# Exploring a nanobody interface with a NUDIX protein

The target is a NUDIX domain-containing protein from Actinomycetes, possibly just one domain of it: MSALQQESCDGDGWAFCAQGHRHWGVFGASGLLVRHRDENAVERILLQHRAAWSHYGGTWGVPGGARRPAETAEQAARREAAEESDLDTTSLPVTGEFVDDHGGWSYTTVVVRAHLAVPVAARGGESVELRWVRADRLHELELHPGFAASWPHLRDRG

The starting nanobody, numbered sequentially along its chain: QVQLVESGGGLVQAGGSLRLSCAASGSIFGIIGMGWYRQAPGKQRELVAVILSDGEIYYADSVEGRSTISSDNAKNTVYLQLSSLKPEDTAVYYCNAGQRSPFKRSDYRDYWGQGTQVTVSS

The predicted pose of the binder on its target:
């Protein structure tokens, strides 16, 4: 293993997929989709509202980011959610996943289920808030393009 | 904040060449890479070329072999040399820079110039 591999290995950076598009995360990226179903069978998902000045600012999506070397998709998704919020990610069981594969780069959404829809506070300055949003009302929000593309495949998972 | 200023666009005959320039100023520490996108009327903005801070370069298939991206780090400037231009290269060309947060956030900030028009006549 070369010293350059060790020195450059945090996973952050631009990657280019087989279709010629630019993405974030040298080892791919992952996000955490937290679902809660209440006593009336109403599904809610936890979304973060991105700060207006950030990449895709003002849109709503799941907490996520670049995978680190040797992280599984689940490990990366939980780590990113814990860095971006006060959500306790350690007790949330995985109930599904979806891989958005672009060829040479992929985004994995890991689905977990929360027992309660407890309010979640944002950490850092790049998110305005996190909010539990009814799954059947997502059309009322401007969604992050990557999340919007994945949602039809996630809708019935977990 | 990063400010990007493009120059070098204009009207050129098919088969001709142009050199676009983009100067970066302001708080330029932490630039991941710089590059060029273009948008033709009625079309979505598309990637043209990117040069990363480590010198790695990417070209979109549509311009490979007909473009060269380079940088002058002393001037904080990137250049796009376009050659063998075709009418289909007519577009507004935008400079882009990505900047990593000094606080190691899970995202980065994109900056865009105002655009420079390239028009290729037949």
């Amino acid at each position: 293993m070369s010293a350059l591999q060790q020195e450059s290995c945090d996973g952050d950076g631009w990657a280019f997929c087989a279709q010629g598009h630019r993405h974030w995360g040298v080892f791919g990226a992952s996000g955490l989709l937290v679902r809660h179903r209440d006593e009336n069978a109403v599904e809610r998902i936890l979304l973060q509202h991105r700060a207006a000045w950030s990449h895709y600012g003002g849109t709503w999506g799941v907490p996520g980011g670049a995978r680190r070397p040797a992280e599984t998709a689940e490990q990366a998704a939980r780590r990113e959610a814990a860095e971006e919020s006060d959500l306790d990610t350690t007790s949330l069981p995985v109930t599904g996943e979806f891989v958005d594969d672009h060829g040479g780069w992929s985004y994995t959404t890991v689905v977990v289920r929360a027992h309660l829809a407890v309010p979640v506070a944002a950490r850092g300055g790049e998110s305005v808030e996190l909010r539990w949003v009814r799954a059947d009302r997502l059309h009322e929000l401007e969604l992050h393009p990557g999340f919007a593309a994945s949602w039809p495949h996630l809708r019935d998972r977990g | 904040q990063v400010q990007l200023v493009e120059s070098g666009g204009g009207l050129v005959q098919a088969g001709g060449s142009l050199r676009l320039s983009c100067a970066a100023s302001g708080s330029i520490f932490g630039i991941i890479g710089m590059g060029w996108y273009r948008q033709a009327p009625g079309k979505q903005r598309e990637l043209v070329a990117v040069i990363l801070s480590d010198g790695e370069i990417y070209y979109a298939d549509s311009v490979e072999g007909r473009s060269t991206i380079s940088s002058d780090n002393a001037k904080n400037t990137v250049y796009l040399q376009l050659s063998s231009l075709k009418p289909e290269d007519t577009a507004v060309y935008y400079c882009n820079a990505g900047q990593r947060s000094p606080f190691k956030r899970s995202d980065y900030r994109d900056y865009w110039g105002q655009g420079t028009q390239v028009t290729v006549s037949s």

All structures and binding changes here are computational predictions, not experimental observations.

## Round 1

The binder takes N to S at position 96 and R to S at position 109, both in CDR3. Its N96 hydrogen-bonds to target R22, and its R109 rests against target W53. Which word fits the variant's predicted binding, stronger or weaker?

Far weaker, so the starting design remains the current lead. No reliable binding pose emerges, and neither replacement can be blamed individually.

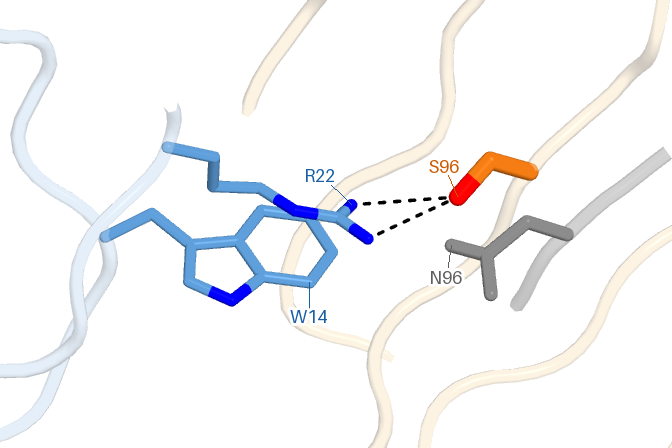
N to S at position 96, with the old side chain gray, the new one orange, and target W14 and R22 blue. The close-ups each come from a single predicted structure, whose polar contacts are dashed; a bond that most other predictions lack is treated as absent in the text.

## Round 2

Next come G to R at position 33, R to Y at position 109 and D to E at position 110. Binder G33, in CDR1, grazes target W14, and binder R109 contacts target W53. Binder D110 forms a salt bridge with target R22 and a hydrogen bond with target H55. Is predicted binding better, or not?

Not better: it is far worse, and the variant, which cannot be confidently placed, is dropped. Crowding near target W14 or a disturbed salt bridge could contribute, but the effects are inseparable.

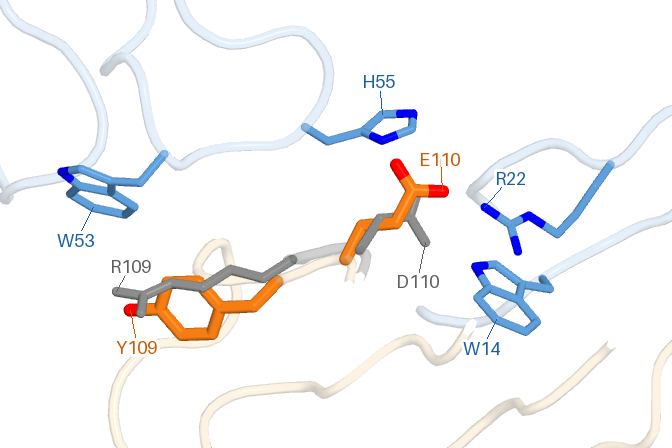
D to E at position 110 and R to Y at position 109, overlaid on the earlier pose beside target W14, R22, W53 and H55.

## Round 3

CDR3 receives G to L at position 98 and R to Y at position 100. Binder G98 brushes target W14, while binder R100 forms a salt bridge with target D12. Can you tell whether modelled binding gets worse or better?

Much worse, most likely, so the current lead stays. No convincing pose appears. Tyrosine cannot supply arginine's positive charge, and leucine may not fit where glycine does; either could matter.

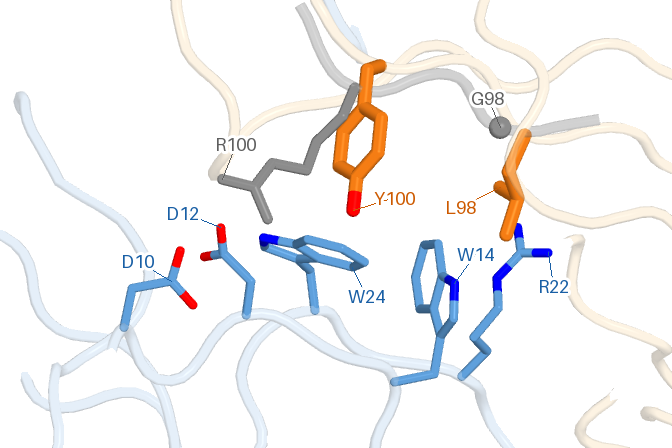
R to Y at position 100 and G to L at position 98, with target D10, D12, W14, R22 and W24.

## Round 4

The replacement is Y to W at position 58, where the binder's CDR2 tyrosine lies against target F16 and G20. Does this leave predicted binding unchanged?

No, it goes up, and the variant becomes the current lead. Tryptophan keeps the same partners, and its larger ring system probably covers this nonpolar patch more fully. Elsewhere, binder R105 gains a salt bridge with target D12.

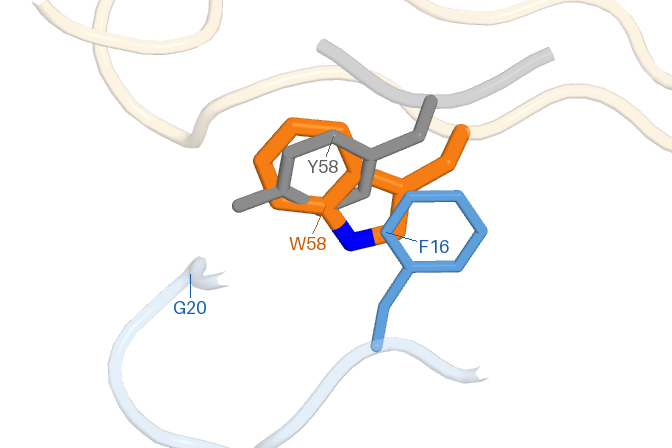
Y to W at position 58, beside target F16 and G20.

## Round 5

This round combines I to L at position 32, D to P at position 54 and Y to R at position 108. Binder I32 contacts target W14 and W24, and binder D54 skims target Q6. Binder Y108 nestles against target W14, W24 and H55, hydrogen-bonds to target R22 and H55, and pairs backbones with that histidine. Is the variant predicted to bind more strongly or more weakly than the current lead?

Far more weakly, with no dependable pose, so it is discarded. Placing a charge among aromatic rings near target R22 may be costly, although the other replacements could also hurt.

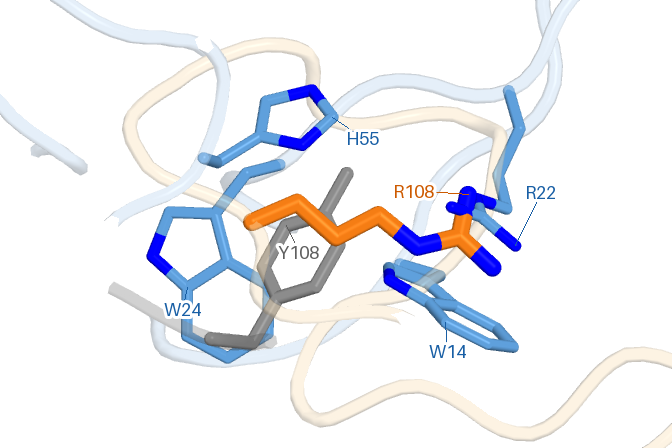
Y to R at position 108, overlaid on the earlier pose with target W14, R22, W24 and H55.

## Round 6

Consider D to E at position 107. The binder's aspartate forms a salt bridge with target R50, touches target S54 and hydrogen-bonds to the backbone of target H55, with the like-charged target E126 nearby. Which word suits the predicted binding, stronger or weaker?

Neither; it is about equal, and the current lead stands. Glutamate keeps the salt bridge but gives up the serine and histidine contacts, and now touches target E126. Binder R100 also stops packing against target D12. Preserving the charge may be enough here.

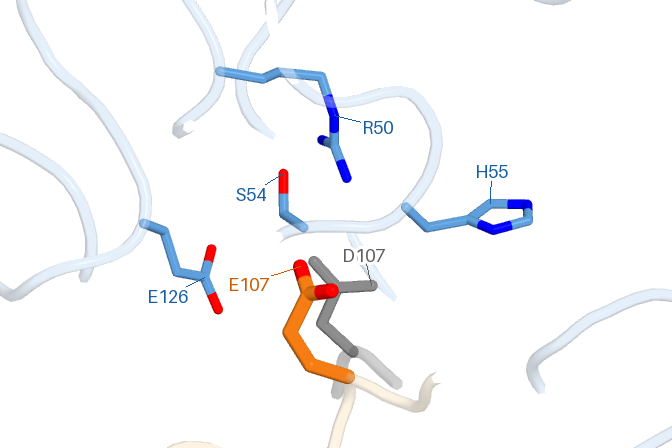
D to E at position 107, with target R50, S54, H55 and E126.

## Round 7

Now L to Q at position 52 and N to V at position 96 accompany D to E at position 107. Binder L52 leans on target W14, binder N96 hydrogen-bonds to target R22, and binder D107 engages target R50, S54 and H55. Is modelled binding better, or not?

Better, yes, and all three enter the current lead. Binder Q52 still packs against target W14 and adds a hydrogen bond to its backbone. Binder V96 scarcely reaches target R22, while binder E107 keeps the salt bridge to target R50. Binder Y108 loses its side-chain hydrogen bonds to target R22 and H55, and binder D110 loses its bond to that histidine.

Glutamine's new bond is a plausible benefit, but it is not tested alone. The result also suggests that losing the asparagine's hydrogen bond does not by itself explain round 1.

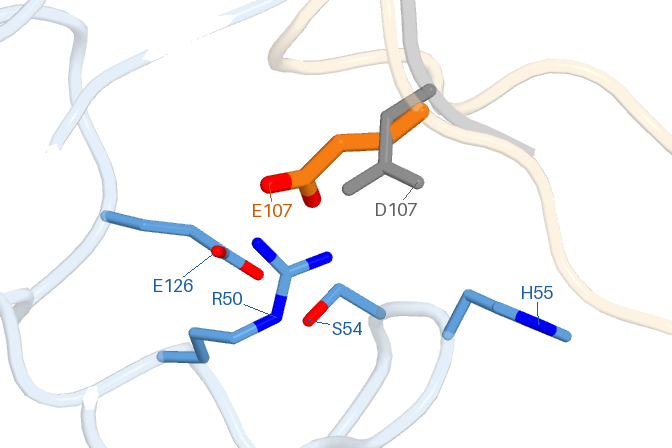
D to E at position 107 in this combination, near target R50, S54, H55 and E126.

## Round 8

In CDR1, I to V at position 32 shortens a binder side chain that sits against target W14 and W24. Does predicted binding stay unchanged?

Yes, essentially, and the current lead keeps isoleucine. Valine reaches both tryptophans, probably because it shares isoleucine's branching next to the backbone. Binder Y108 also regains its hydrogen bond to target R22.

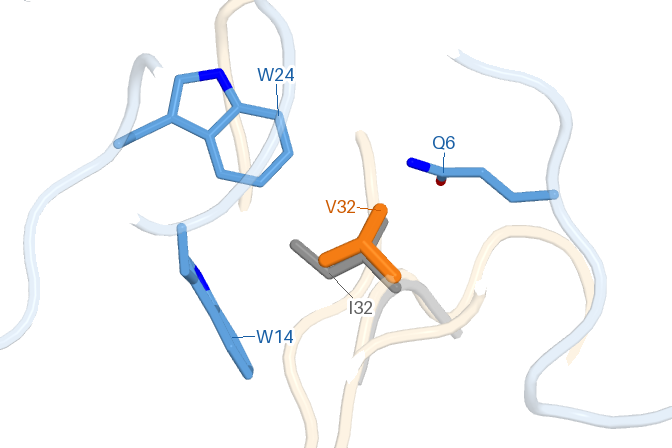
I to V at position 32, with target Q6, W14 and W24.

## Round 9

The replacements are E to G at position 56 and Y to P at position 108. Binder E56 has no lasting target contact. Binder Y108 lies against target W14, W24 and H55 and shares a backbone hydrogen bond with the histidine. Should we expect a stronger or weaker binder than the current lead?

Stronger, by prediction, and both replacements are kept. Binder G56 still has no steady partner, and binder P108 packs only against target W24. Binder E107 now lies against target W24 and H55, and binder L47 against target R22. Meanwhile, binder F103 leaves target E126, and binder K104 loses its packing and salt bridge with target E84.

Proline may stiffen CDR3 in a useful shape, though removing the charge at binder position 56 could also help.

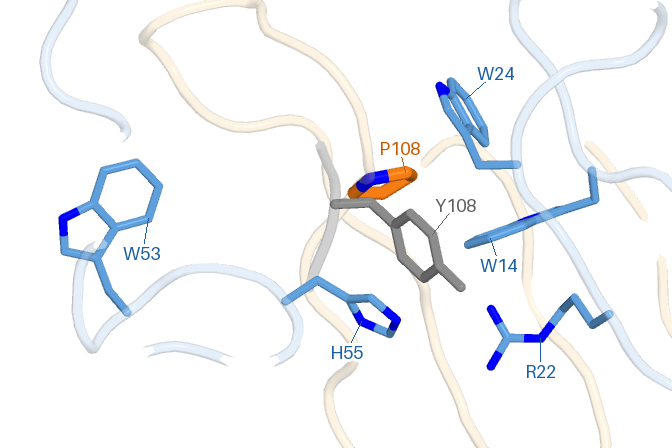
Y to P at position 108, with target W14, R22, W24, W53 and H55.

## Round 10

This time I to L at position 32 comes alone. The binder's isoleucine still touches target W14 and W24. Can you say whether predicted binding gets worse or better?

Worse, most likely, so isoleucine stays. Leucine keeps target W24 but loses target W14, suggesting that branching position matters more than size. New contacts from binder F103 to target E126 and from binder R105 to the backbone of target A66 do not compensate.

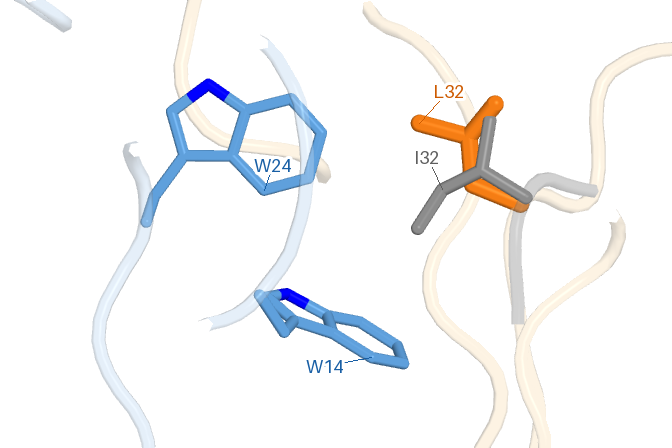
I to L at position 32, beside target W14 and W24.

## Round 11

With E to D at position 107, the binder returns to its original residue. The glutamate being replaced rests on target W24 and H55. Does this leave computed binding unchanged?

No, it goes down, and glutamate is retained. Aspartate packs only against target W24, and the pose shifts. The two acids perform alike in round 6, so the extra reach seems to matter only once the surrounding residues have changed.

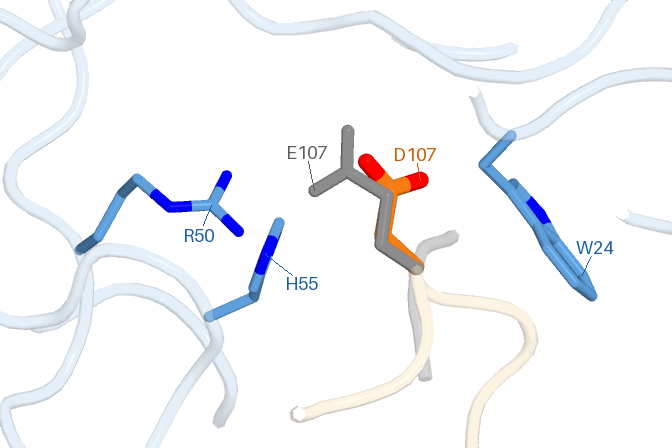
E to D at position 107, with target W24, R50 and H55.

## Round 12

Next is S to R at position 101, where the binder's CDR3 serine only just meets target W53. Pick a word for the predicted binding: stronger or weaker?

Neither; it is about level, so serine stays. Arginine lies against target W53, a common pairing of a cation with an aromatic ring. The pose also moves, which may offset any gain.

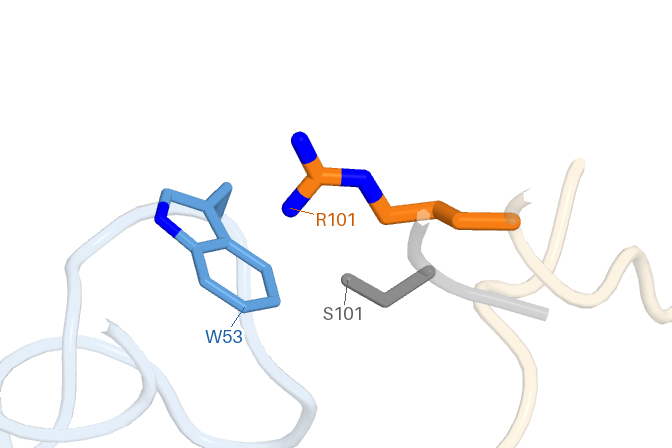
S to R at position 101, beside target W53.

## Round 13

In CDR2, D to K at position 54 reverses the charge of a binder residue with no consistent target contact. Is predicted binding better, or not?

Not better, just about the same, and the current lead holds. Lysine touches target S8 and hydrogen-bonds to the backbone of target D12. These added contacts do not explain the flat result.

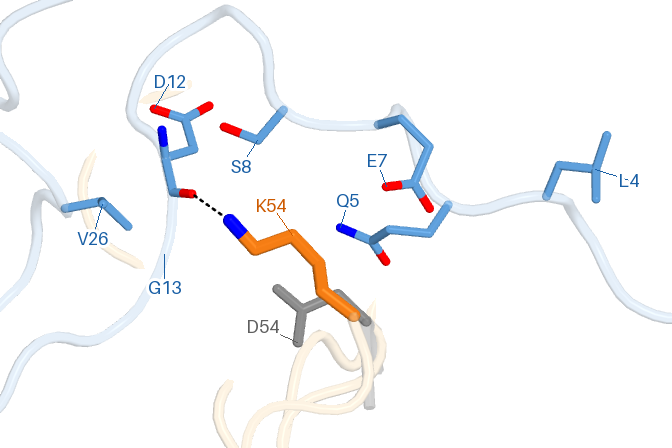
D to K at position 54, with target residues including E7, S8, D12 and G13.

## Round 14

The replacement P to G at position 108 removes the binder ring that sits against target W24. Can you tell whether modelled binding worsens or improves?

It most likely worsens, so proline stays. Glycine only grazes target W24 and H55. Binder L47, Q52 and E107 lose their packing against target R22, W14 and W24, respectively, while binder I32, Y37 and K104 gain contacts with target G13, R22 and G64. Glycine probably sacrifices both nonpolar surface and loop rigidity.

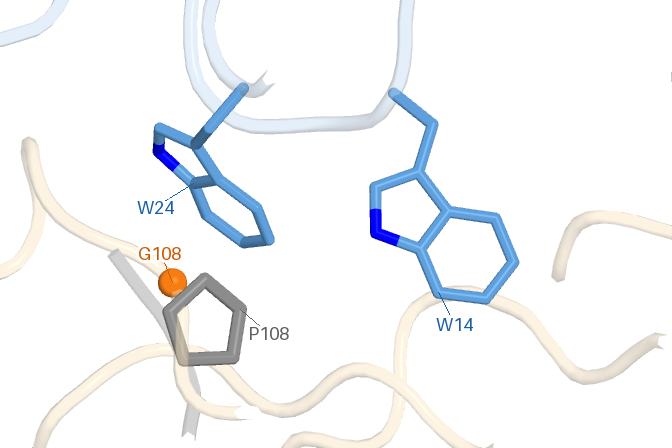
P to G at position 108, with target W14 and W24.

## Round 15

CDR3 takes R to L at position 100, P to A at position 108 and R to Q at position 109. Binder R100 packs against target D12 and forms a salt bridge with it, binder P108 rests on target W24, and binder R109 brushes target W53. Is the variant predicted to be stronger or weaker than the current lead?

Far weaker, and it is set aside without a trustworthy pose. Losing the salt bridge and the proline ring could both contribute, but no single cause is isolated.

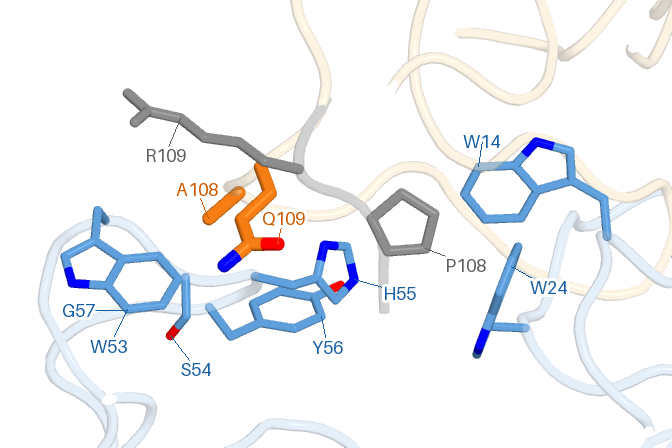
R to Q at position 109 and P to A at position 108, overlaid on the earlier pose with target residues including W14, W24, W53 and H55.

## What this target wants from a binder

The best design comes from round 9 and is predicted to bind far better than the start: QVQLVESGGGLVQAGGSLRLSCAASGSIFGIIGMGWYRQAPGKQRELVAVIQSDGGIWYADSVEGRSTISSDNAKNTVYLQLSSLKPEDTAVYYCVAGQRSPFKRSEPRDYWGQGTQVTVSS

It carries L to Q at position 52, E to G at position 56, Y to W at position 58, N to V at position 96, D to E at position 107 and Y to P at position 108. Its interface is modelled with confidence.

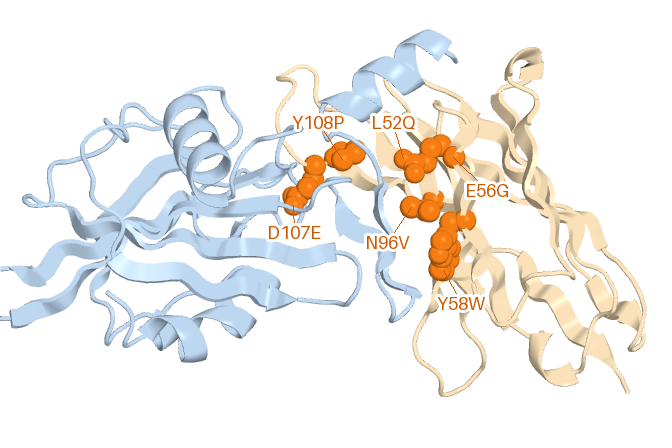
The final complex, with the target pale blue, the binder pale orange and side chains that differ from the start as orange spheres.

The predictions favor close-fitting cover for the target's aromatic residues. Isoleucine or valine at binder position 32 spans target W14 and W24, and tryptophan at position 58 covers target F16, alongside binder L47 and V50. Glutamine at position 52 and proline at position 108 fit target W14 and W24, respectively, though each arrives with other replacements. Beside that proline, glutamate is preferred at position 107, where it reaches target W24 and H55. Binder F103 covers target W53.

Around this core, the favored designs keep complementary charges: binder R100 pairs with target D12, and binder D110 with target R22, which also hydrogen-bonds to binder Y37 in the final complex.

The predictions argue against leucine at binder position 32, glycine at 108, and aspartate at 107 in the final loop. Combinations that alter binder R100, R109 or D110 all fare badly, although none of these positions is tested alone. Extra contacts from positions 54 and 101 bring no predicted gain.